Designing a nanobody against a WW domain-containing protein

The target is a WW domain-containing protein from Micrococcaceae: MGKRKPAAWGIVVRLDTGETFYYYLHPDRPGDEWTPRENQALRFNSEEEAQSRCRTFVTNRKAKEYYVVPLPLLRV

The starting binder is a nanobody, numbered sequentially along its chain: EVQLVESGGRLVRTGGSLRLSCAASGFTFSNYAMGWFRQAPGKEREVVAAISVFGDRTWHADFVKGRFTISRDNAKNTVYLQMNSLKPEDTAVYYCAAGDSIFGRDIRDADYWGQGTQVTVSS

In silico complex, binder last:
Amino acid sequence: MGKRKPAAWGIVVRLDTGETFYYYLHPDRPGDEWTPRENQALRFNSEEEAQSRCRTFVTNRKAKEYYVVPLPLLRV
Amino acid sequence: EVQLVESGGRLVRTGGSLRLSCAASGFTFSNYAMGWFRQAPGKEREVVAAISVFGDRTWHADFVKGRFTISRDNAKNTVYLQMNSLKPEDTAVYYCAAGDSIFGRDIRDADYWGQGTQVTVSS
Repeated sequence: MGKRKPAAWGIVVRLDTGETFYYYLHPDRPGDEWTPRENQALRFNSEEEAQSRCRTFVTNRKAKEYYVVPLPLLRV
Repeated sequence: EVQLVESGGRLVRTGGSLRLSCAASGFTFSNYAMGWFRQAPGKEREVVAAISVFGDRTWHADFVKGRFTISRDNAKNTVYLQMNSLKPEDTAVYYCAAGDSIFGRDIRDADYWGQGTQVTVSS
């Protein structure tokens, strides 16, 4: 698991409730950009790109942390 | 203090082009989806275009299809609307809006709104 080089990376937010959401793009609802489902996550091709984008988010009292995760290979 | 300031609205002839700008301050622009709305006299305010946090996805209303393009520059805290092939029915006050991408699910319920810029398209 840690030895595999992931093909893709995602961005996660952790809320004050402990809930986590993946950054994504809803095809039909502008402004709907976070999903609980990993398989819907927007996939970045490099960790550096994901980190650069992730650093633009700012924490507040409800959104406690933003971080980058590797995503599994997508088969379907 | 949150501010969204639209500019660029003016009188143009049918078939003309116009670029609207919306300068944002007082909030973390990069955490917000952005939209352009318009309201003509006697009509309800309607969404014209919207753009995702990173600009990776845009949405445009069918009535502006192929004529208007939304874009954003996160380094300048600015969202744009390029308006081409303008028609008299495009006459309206145009508003910029910002919706928190985590807690908002629809740009029509945006958190912050500008004061608007008048666009008038003459025959």

Every structure and outcome here is a computed prediction rather than a measurement.

1. Problem: Is predicted binding better after changing binder Arg57 to Gly and Arg105 to Ser, or not? Solution: Better, yes. Arg57 rests against target Leu25, while Arg105 makes a salt bridge with target Asp32 and a hydrogen bond to the Trp34 backbone. Their small replacements only graze the target, so the contacts do not explain the gain; perhaps a long, charged side chain is costly to accommodate at one or both sites. This variant becomes the working design.

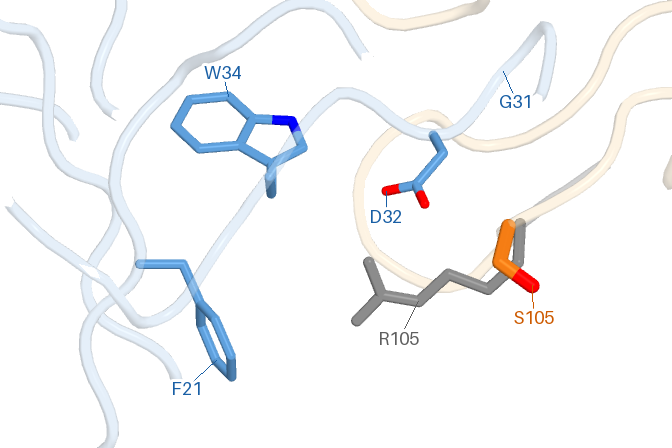
Arg105 to Ser, with the old side chain gray, the new one orange, and target residues including Asp32 and Trp34 blue. In every panel, a dashed line is a polar contact in that particular model; the text counts only contacts that most of the models share.

2. Problem: Does changing binder Ser30 to Phe and Asp56 to Lys enhance binding? Solution: No, it greatly reduces predicted binding. Ser30 hydrogen-bonds to the backbone of target Thr56, and Asp56 forms a salt bridge with target Arg53. The variant cannot be placed reliably. Lysine would set a positive charge beside Arg53 and phenylalanine lacks serine's hydroxyl, so either could be responsible. Neither is kept.

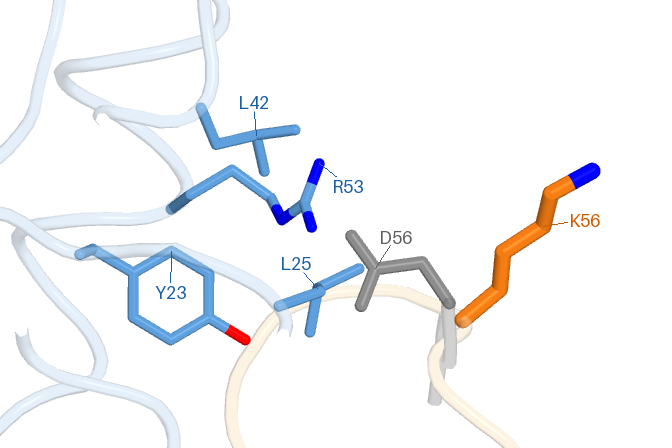
Asp56 to Lys, overlaid on the earlier pose, near target Tyr23, Leu25 and Arg53.

3. Problem: Does changing binder Ser30 to Asn and Gly99 to Lys favour binding or disfavour it? Solution: It favours predicted binding. Position 30 trades its hydrogen bond to target Thr56 for packing against that residue, while Lys99, like the glycine, has no consistent partner. Elsewhere, binder Ile102 exchanges target Tyr66 for Leu15, binder Phe103 leaves Leu15, and binder Ser105 settles against target Asp32. The gain may involve this rearrangement, and both substitutions carry forward.

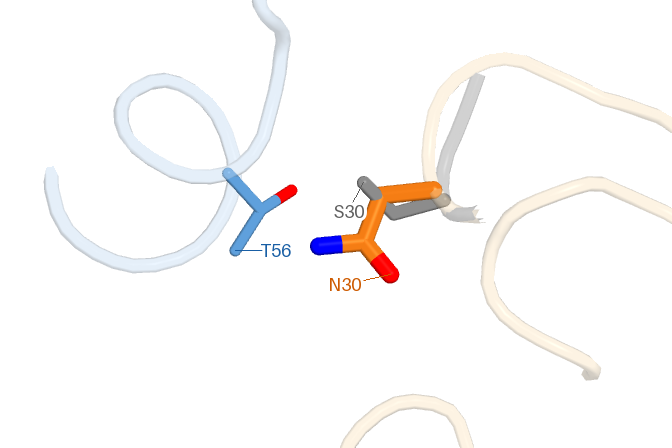
Ser30 to Asn beside target Thr56.

4. Problem: Is it correct to say that the binder with Asp56 to Ile and Gly57 to Asn outperforms the working design? Solution: No, it is predicted to underperform badly. Isoleucine cannot reproduce the salt bridge from Asp56 to target Arg53, and no dependable pose emerges. Gly57 only brushes target Leu25, but replacing it could also restrict the loop's backbone. The working design stands.

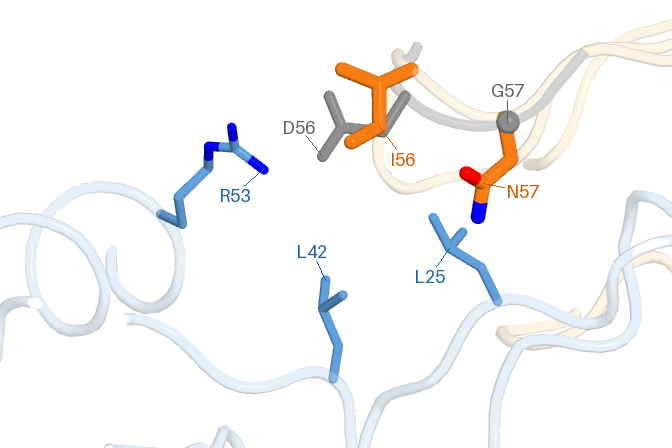
Asp56 to Ile and Gly57 to Asn, overlaid on the earlier pose, near target Leu25, Leu42 and Arg53.

5. Problem: Is binding better after changing binder Asp56 to Tyr and Ser101 to Gly? Solution: No, it is predicted to be far worse. Tyrosine removes the charge that pairs with target Arg53. Glycine removes the side chain of Ser101, a residue that lies against target Glu33 and hydrogen-bonds to Trp34. With the variant's placement uncertain, either loss could matter, and both substitutions are dropped.

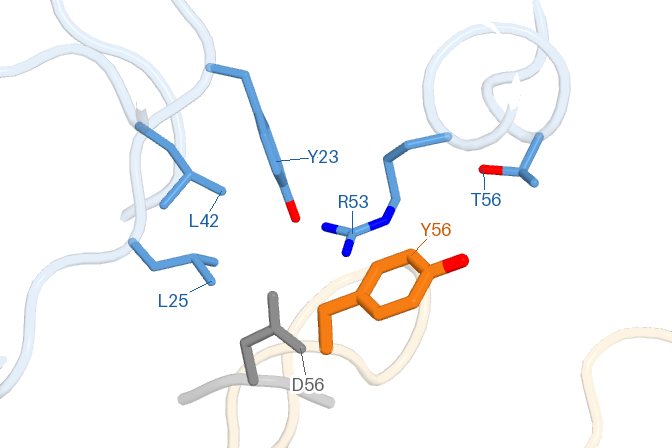
Asp56 to Tyr near target Tyr23, Arg53 and Thr56.

6. Problem: Does changing binder Ala33 to Leu and Phe54 to Trp enhance binding? Solution: No, modelled binding falls sharply. Ala33 lightly touches target Gly31 and Glu33, while Phe54 nestles among target Ile11, Tyr23, Arg53 and Phe57. Both replacements are bulkier, so crowding is plausible, although there is no trustworthy pose to confirm it. The working design is unchanged.

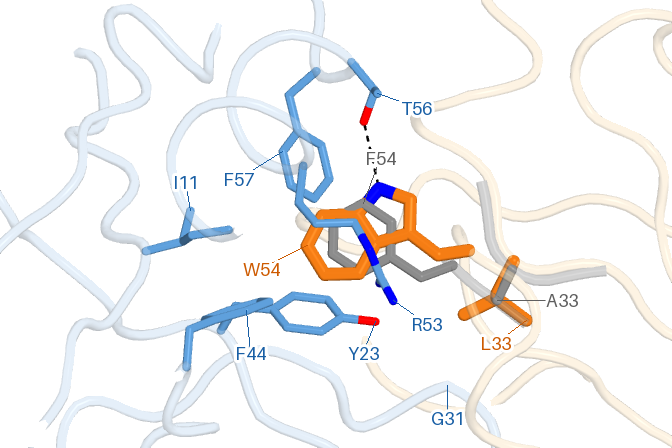
Ala33 to Leu and Phe54 to Trp with target Ile11, Tyr23, Gly31, Arg53 and Phe57.

7. Problem: Does binder Thr28 to Trp favour binding or disfavour it? Solution: It favours binding in the prediction. Tryptophan keeps threonine's packing against target Val58 and adds a hydrogen bond to the target's Thr56 backbone; its broad ring and NH donor plausibly suit this mixed surface. In the binder's CDR3 loop, Lys99 now meets target Gly31 and hydrogen-bonds to its backbone, Asp106 reaches target Arg29, and Ser105 loses its packing against target Asp32. Trp28 joins the working design.

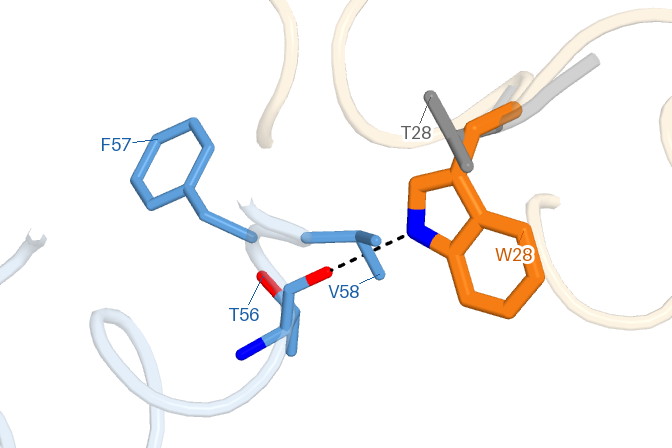
Thr28 to Trp beside target Thr56, Phe57 and Val58.

8. Problem: Is it correct to say that the binder with Asn30 to Gln and Ser52 to Asp outperforms the working design? Solution: Yes, it is predicted to outperform it. Asn30 by now only skims target Thr56 and Phe57, whereas the longer glutamine rests on Val58. Ser52 makes glancing contacts, but Asp52 hydrogen-bonds to target Tyr23 and packs against Leu25. These gains seem to outweigh losing the bond from binder Trp28 to target Thr56 and the packing of binder Val53 against target Glu33. Both substitutions are kept, though their separate contributions are unknown.

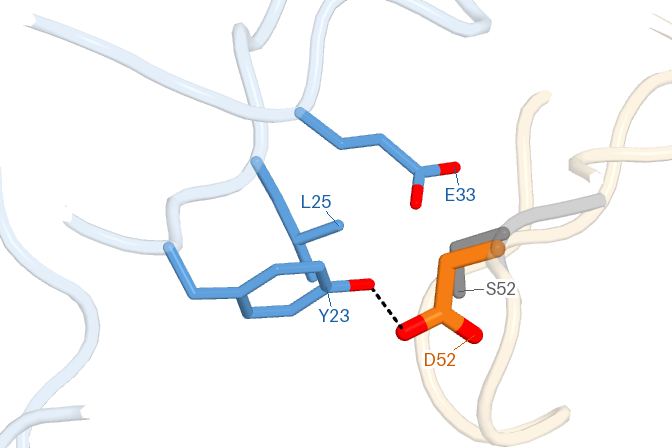
Ser52 to Asp among target Tyr23, Leu25 and Glu33.

9. Problem: Is binding better after changing binder Asn31 to Tyr and Ser101 to Trp, or not? Solution: It is not; predicted binding is much worse. Asn31 hydrogen-bonds to the backbone of target Val58, and Ser101 to target Trp34. Large aromatic rings may not fit where these compact polar residues sit. The variant finds no convincing placement and is set aside.

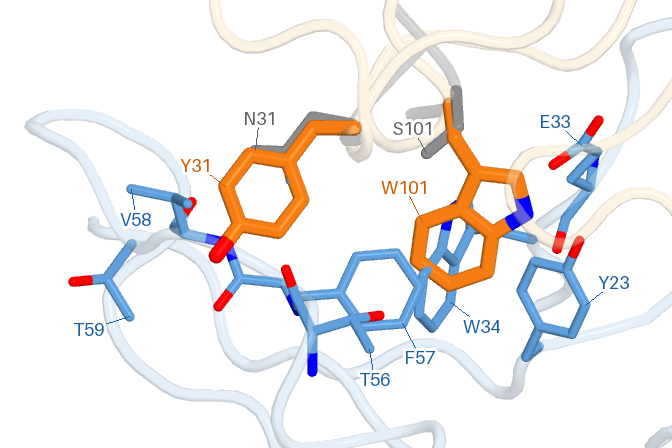
Asn31 to Tyr and Ser101 to Trp, overlaid on the earlier pose, near target Glu33, Trp34 and Val58.

10. Problem: Does changing binder Trp28 to Thr and Ser101 to Gly enhance binding? Solution: No, it strongly reduces computed binding. Threonine undoes the substitution of round 7, offering less surface to target Val58, while glycine probably weakens the contacts with target Glu33 and Trp34. The pose is unresolved. As in round 5, Gly101 comes with another change, so its own cost is unknown. Neither substitution is retained.

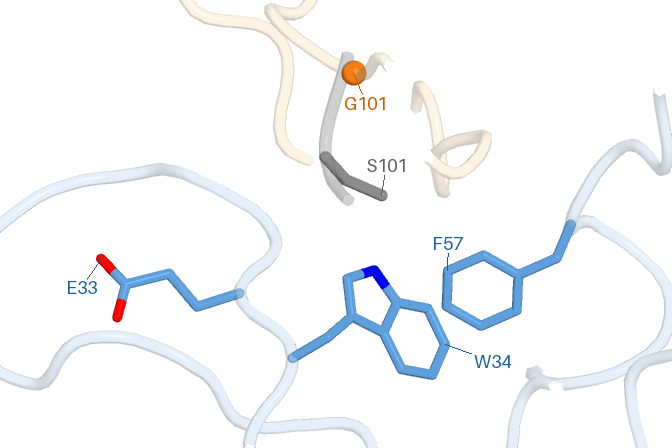
Ser101 to Gly near target Glu33, Trp34 and Phe57.

11. Problem: Does binder Asn31 to Asp favour binding or disfavour it? Solution: It heavily disfavours predicted binding. Asn31 hydrogen-bonds to the backbone of target Val58. Aspartate has nearly the same shape, but its side chain is negative and cannot donate a hydrogen bond. The variant has no reliable pose, yet this single substitution suggests that the neutral amide matters. Asn31 stays.

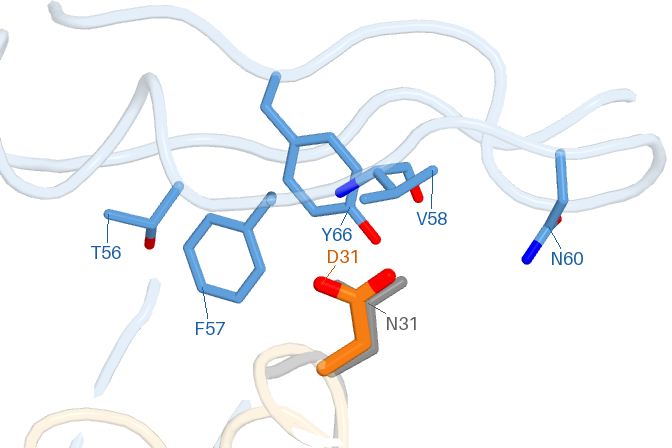
Asn31 to Asp, overlaid on the earlier pose, near target Phe57, Val58 and Asn60.

12. Problem: Is it correct to say that the binder with Gln30 to Asp outperforms the working design? Solution: No, it is predicted to underperform by a wide margin. Gln30 lies against target Val58, while the variant cannot be positioned with confidence. Earlier working designs accept serine and asparagine here, so negative charge near a hydrophobic residue and the target backbone is a likelier cause than shortness alone. Gln30 remains.

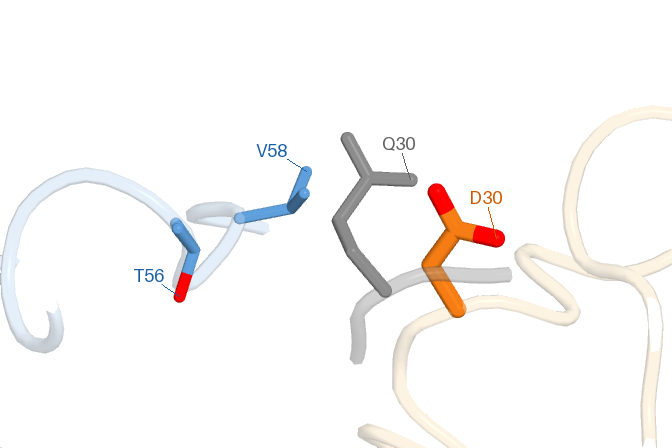
Gln30 to Asp beside target Thr56 and Val58.

13. Problem: Is binding better after changing binder Lys99 to Ser and Asp106 to Tyr? Solution: No, it is expected to be far worse. Lys99 touches target Gly31 and hydrogen-bonds to its backbone, and Asp106 sits against target Arg29. Serine may be too short to reach, and tyrosine gives up a negative charge beside the arginine. No settled pose separates these possibilities, and the pair is discarded.

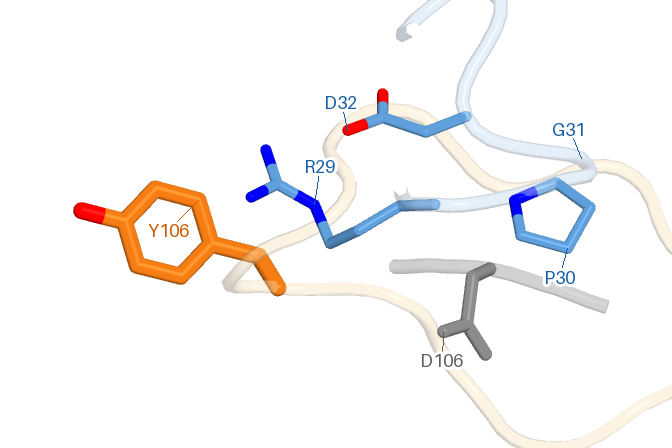
Asp106 to Tyr, overlaid on the earlier pose, along target Arg29 through Asp32.

14. Problem: Does changing binder Val53 to Phe and Asp106 to Leu enhance binding? Solution: No, predicted binding drops steeply. Val53 fits against target Tyr23 and Phe57, and its backbone hydrogen-bonds to target Glu33. A phenyl ring could overfill that space, while leucine offers no charge to complement target Arg29. The variant's own contacts are uncertain, and the working design holds.

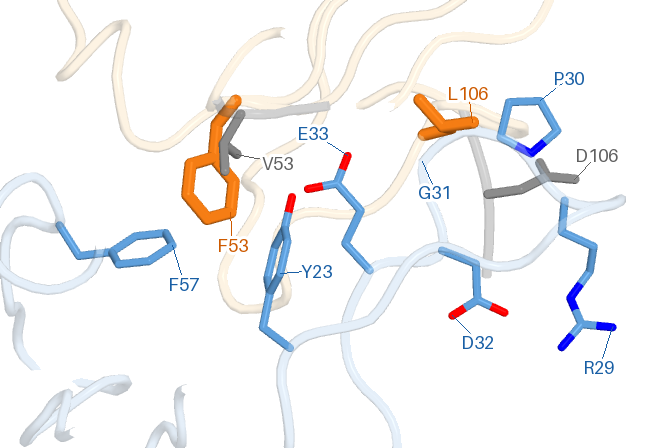
Val53 to Phe and Asp106 to Leu, overlaid on the earlier pose, near target Tyr23, Arg29, Glu33 and Phe57.

15. Problem: Does binder Phe54 to Tyr favour binding or disfavour it? Solution: It strongly disfavours modelled binding. The ring of Phe54 contacts target Ile11, Tyr23, Arg53 and Phe57, and adding just a hydroxyl leaves no credible pose. This largely hydrophobic pocket probably lacks either the room or a hydrogen-bonding partner for that group. Phe54 is retained.

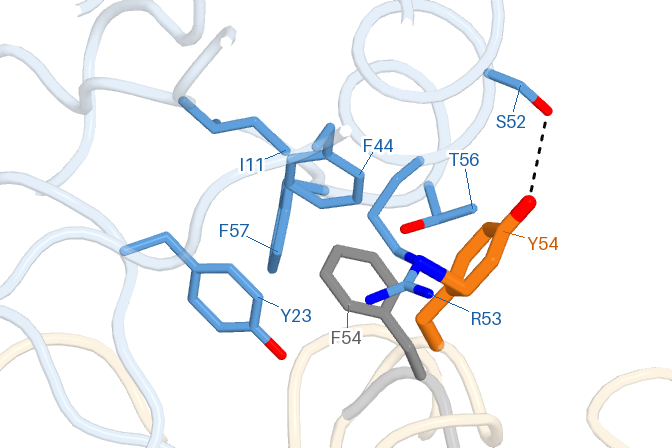
Phe54 to Tyr among target Ile11, Tyr23, Phe44, Arg53 and Phe57.

16. Problem: Is it correct to say that the binder with Phe54 to Met and Phe103 to Tyr outperforms the working design? Solution: No, its predicted binding is far poorer. Methionine is hydrophobic but flexible, and may not replace a flat ring against target Tyr23 and Phe57. Phe103 leans on target Lys62, where an added hydroxyl could also matter. With no secure placement, the cause stays open, and neither substitution is adopted.

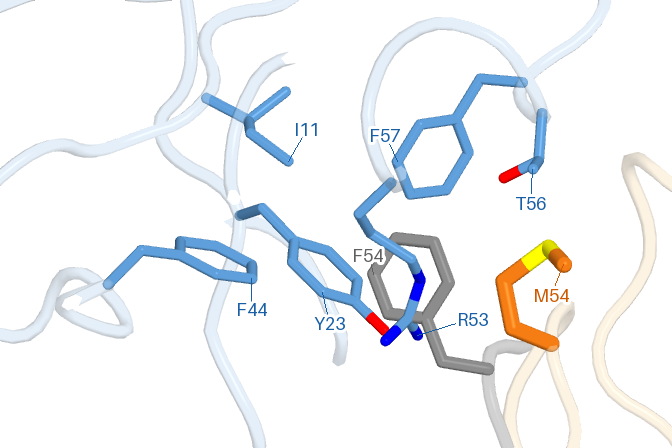
Phe54 to Met among target Ile11, Tyr23, Arg53 and Phe57.

The best design overall is the working design from round 8: EVQLVESGGRLVRTGGSLRLSCAASGFWFQNYAMGWFRQAPGKEREVVAAIDVFGDGTWHADFVKGRFTISRDNAKNTVYLQMNSLKPEDTAVYYCAAKDSIFGSDIRDADYWGQGTQVTVSS

It carries Thr28 to Trp, Ser30 to Gln, Ser52 to Asp, Arg57 to Gly, Gly99 to Lys and Arg105 to Ser. It is predicted to bind far better than the starting nanobody, and its interface is modelled with confidence.

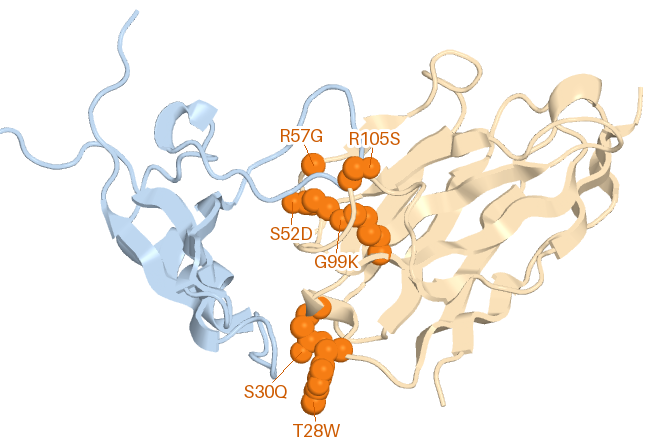
The final complex, with the target pale blue, the binder pale orange, and side chains that differ from the start as orange spheres.

What, then, does this target want from a binder? In CDR2, the predictions favour closely fitted hydrophobic residues flanked by acidic ones. Binder Phe54 occupies the pocket formed by target Ile11, Tyr23, Arg53 and Phe57, with the compact binder Val53 alongside. Binder Asp52 hydrogen-bonds to target Tyr23, and binder Asp56 pairs with target Arg53. In CDR1, they favour a large aromatic at position 28 and neutral amides at 30 and 31, all gathered around target Val58.

Along the target stretch from Arg29 to Trp34, the favoured binder offers a long hydrogen-bond donor in Lys99, a small polar Ser101 and an acidic Asp106, while its Ala50, Trp59 and Ile107 surround target Pro30. Binder Ile102 adds hydrophobic packing against target Val13, Leu15 and Trp34. Small residues at binder positions 57 and 105 are jointly preferred to arginines, even at the price of a salt bridge.

The predictions argue most clearly against aspartate at binder position 30 or 31 and tyrosine at 54, since each is tested alone. They also discourage replacing binder Asp56, Ser101 or Asp106 and enlarging Ala33 or Val53, although that evidence comes only from paired substitutions.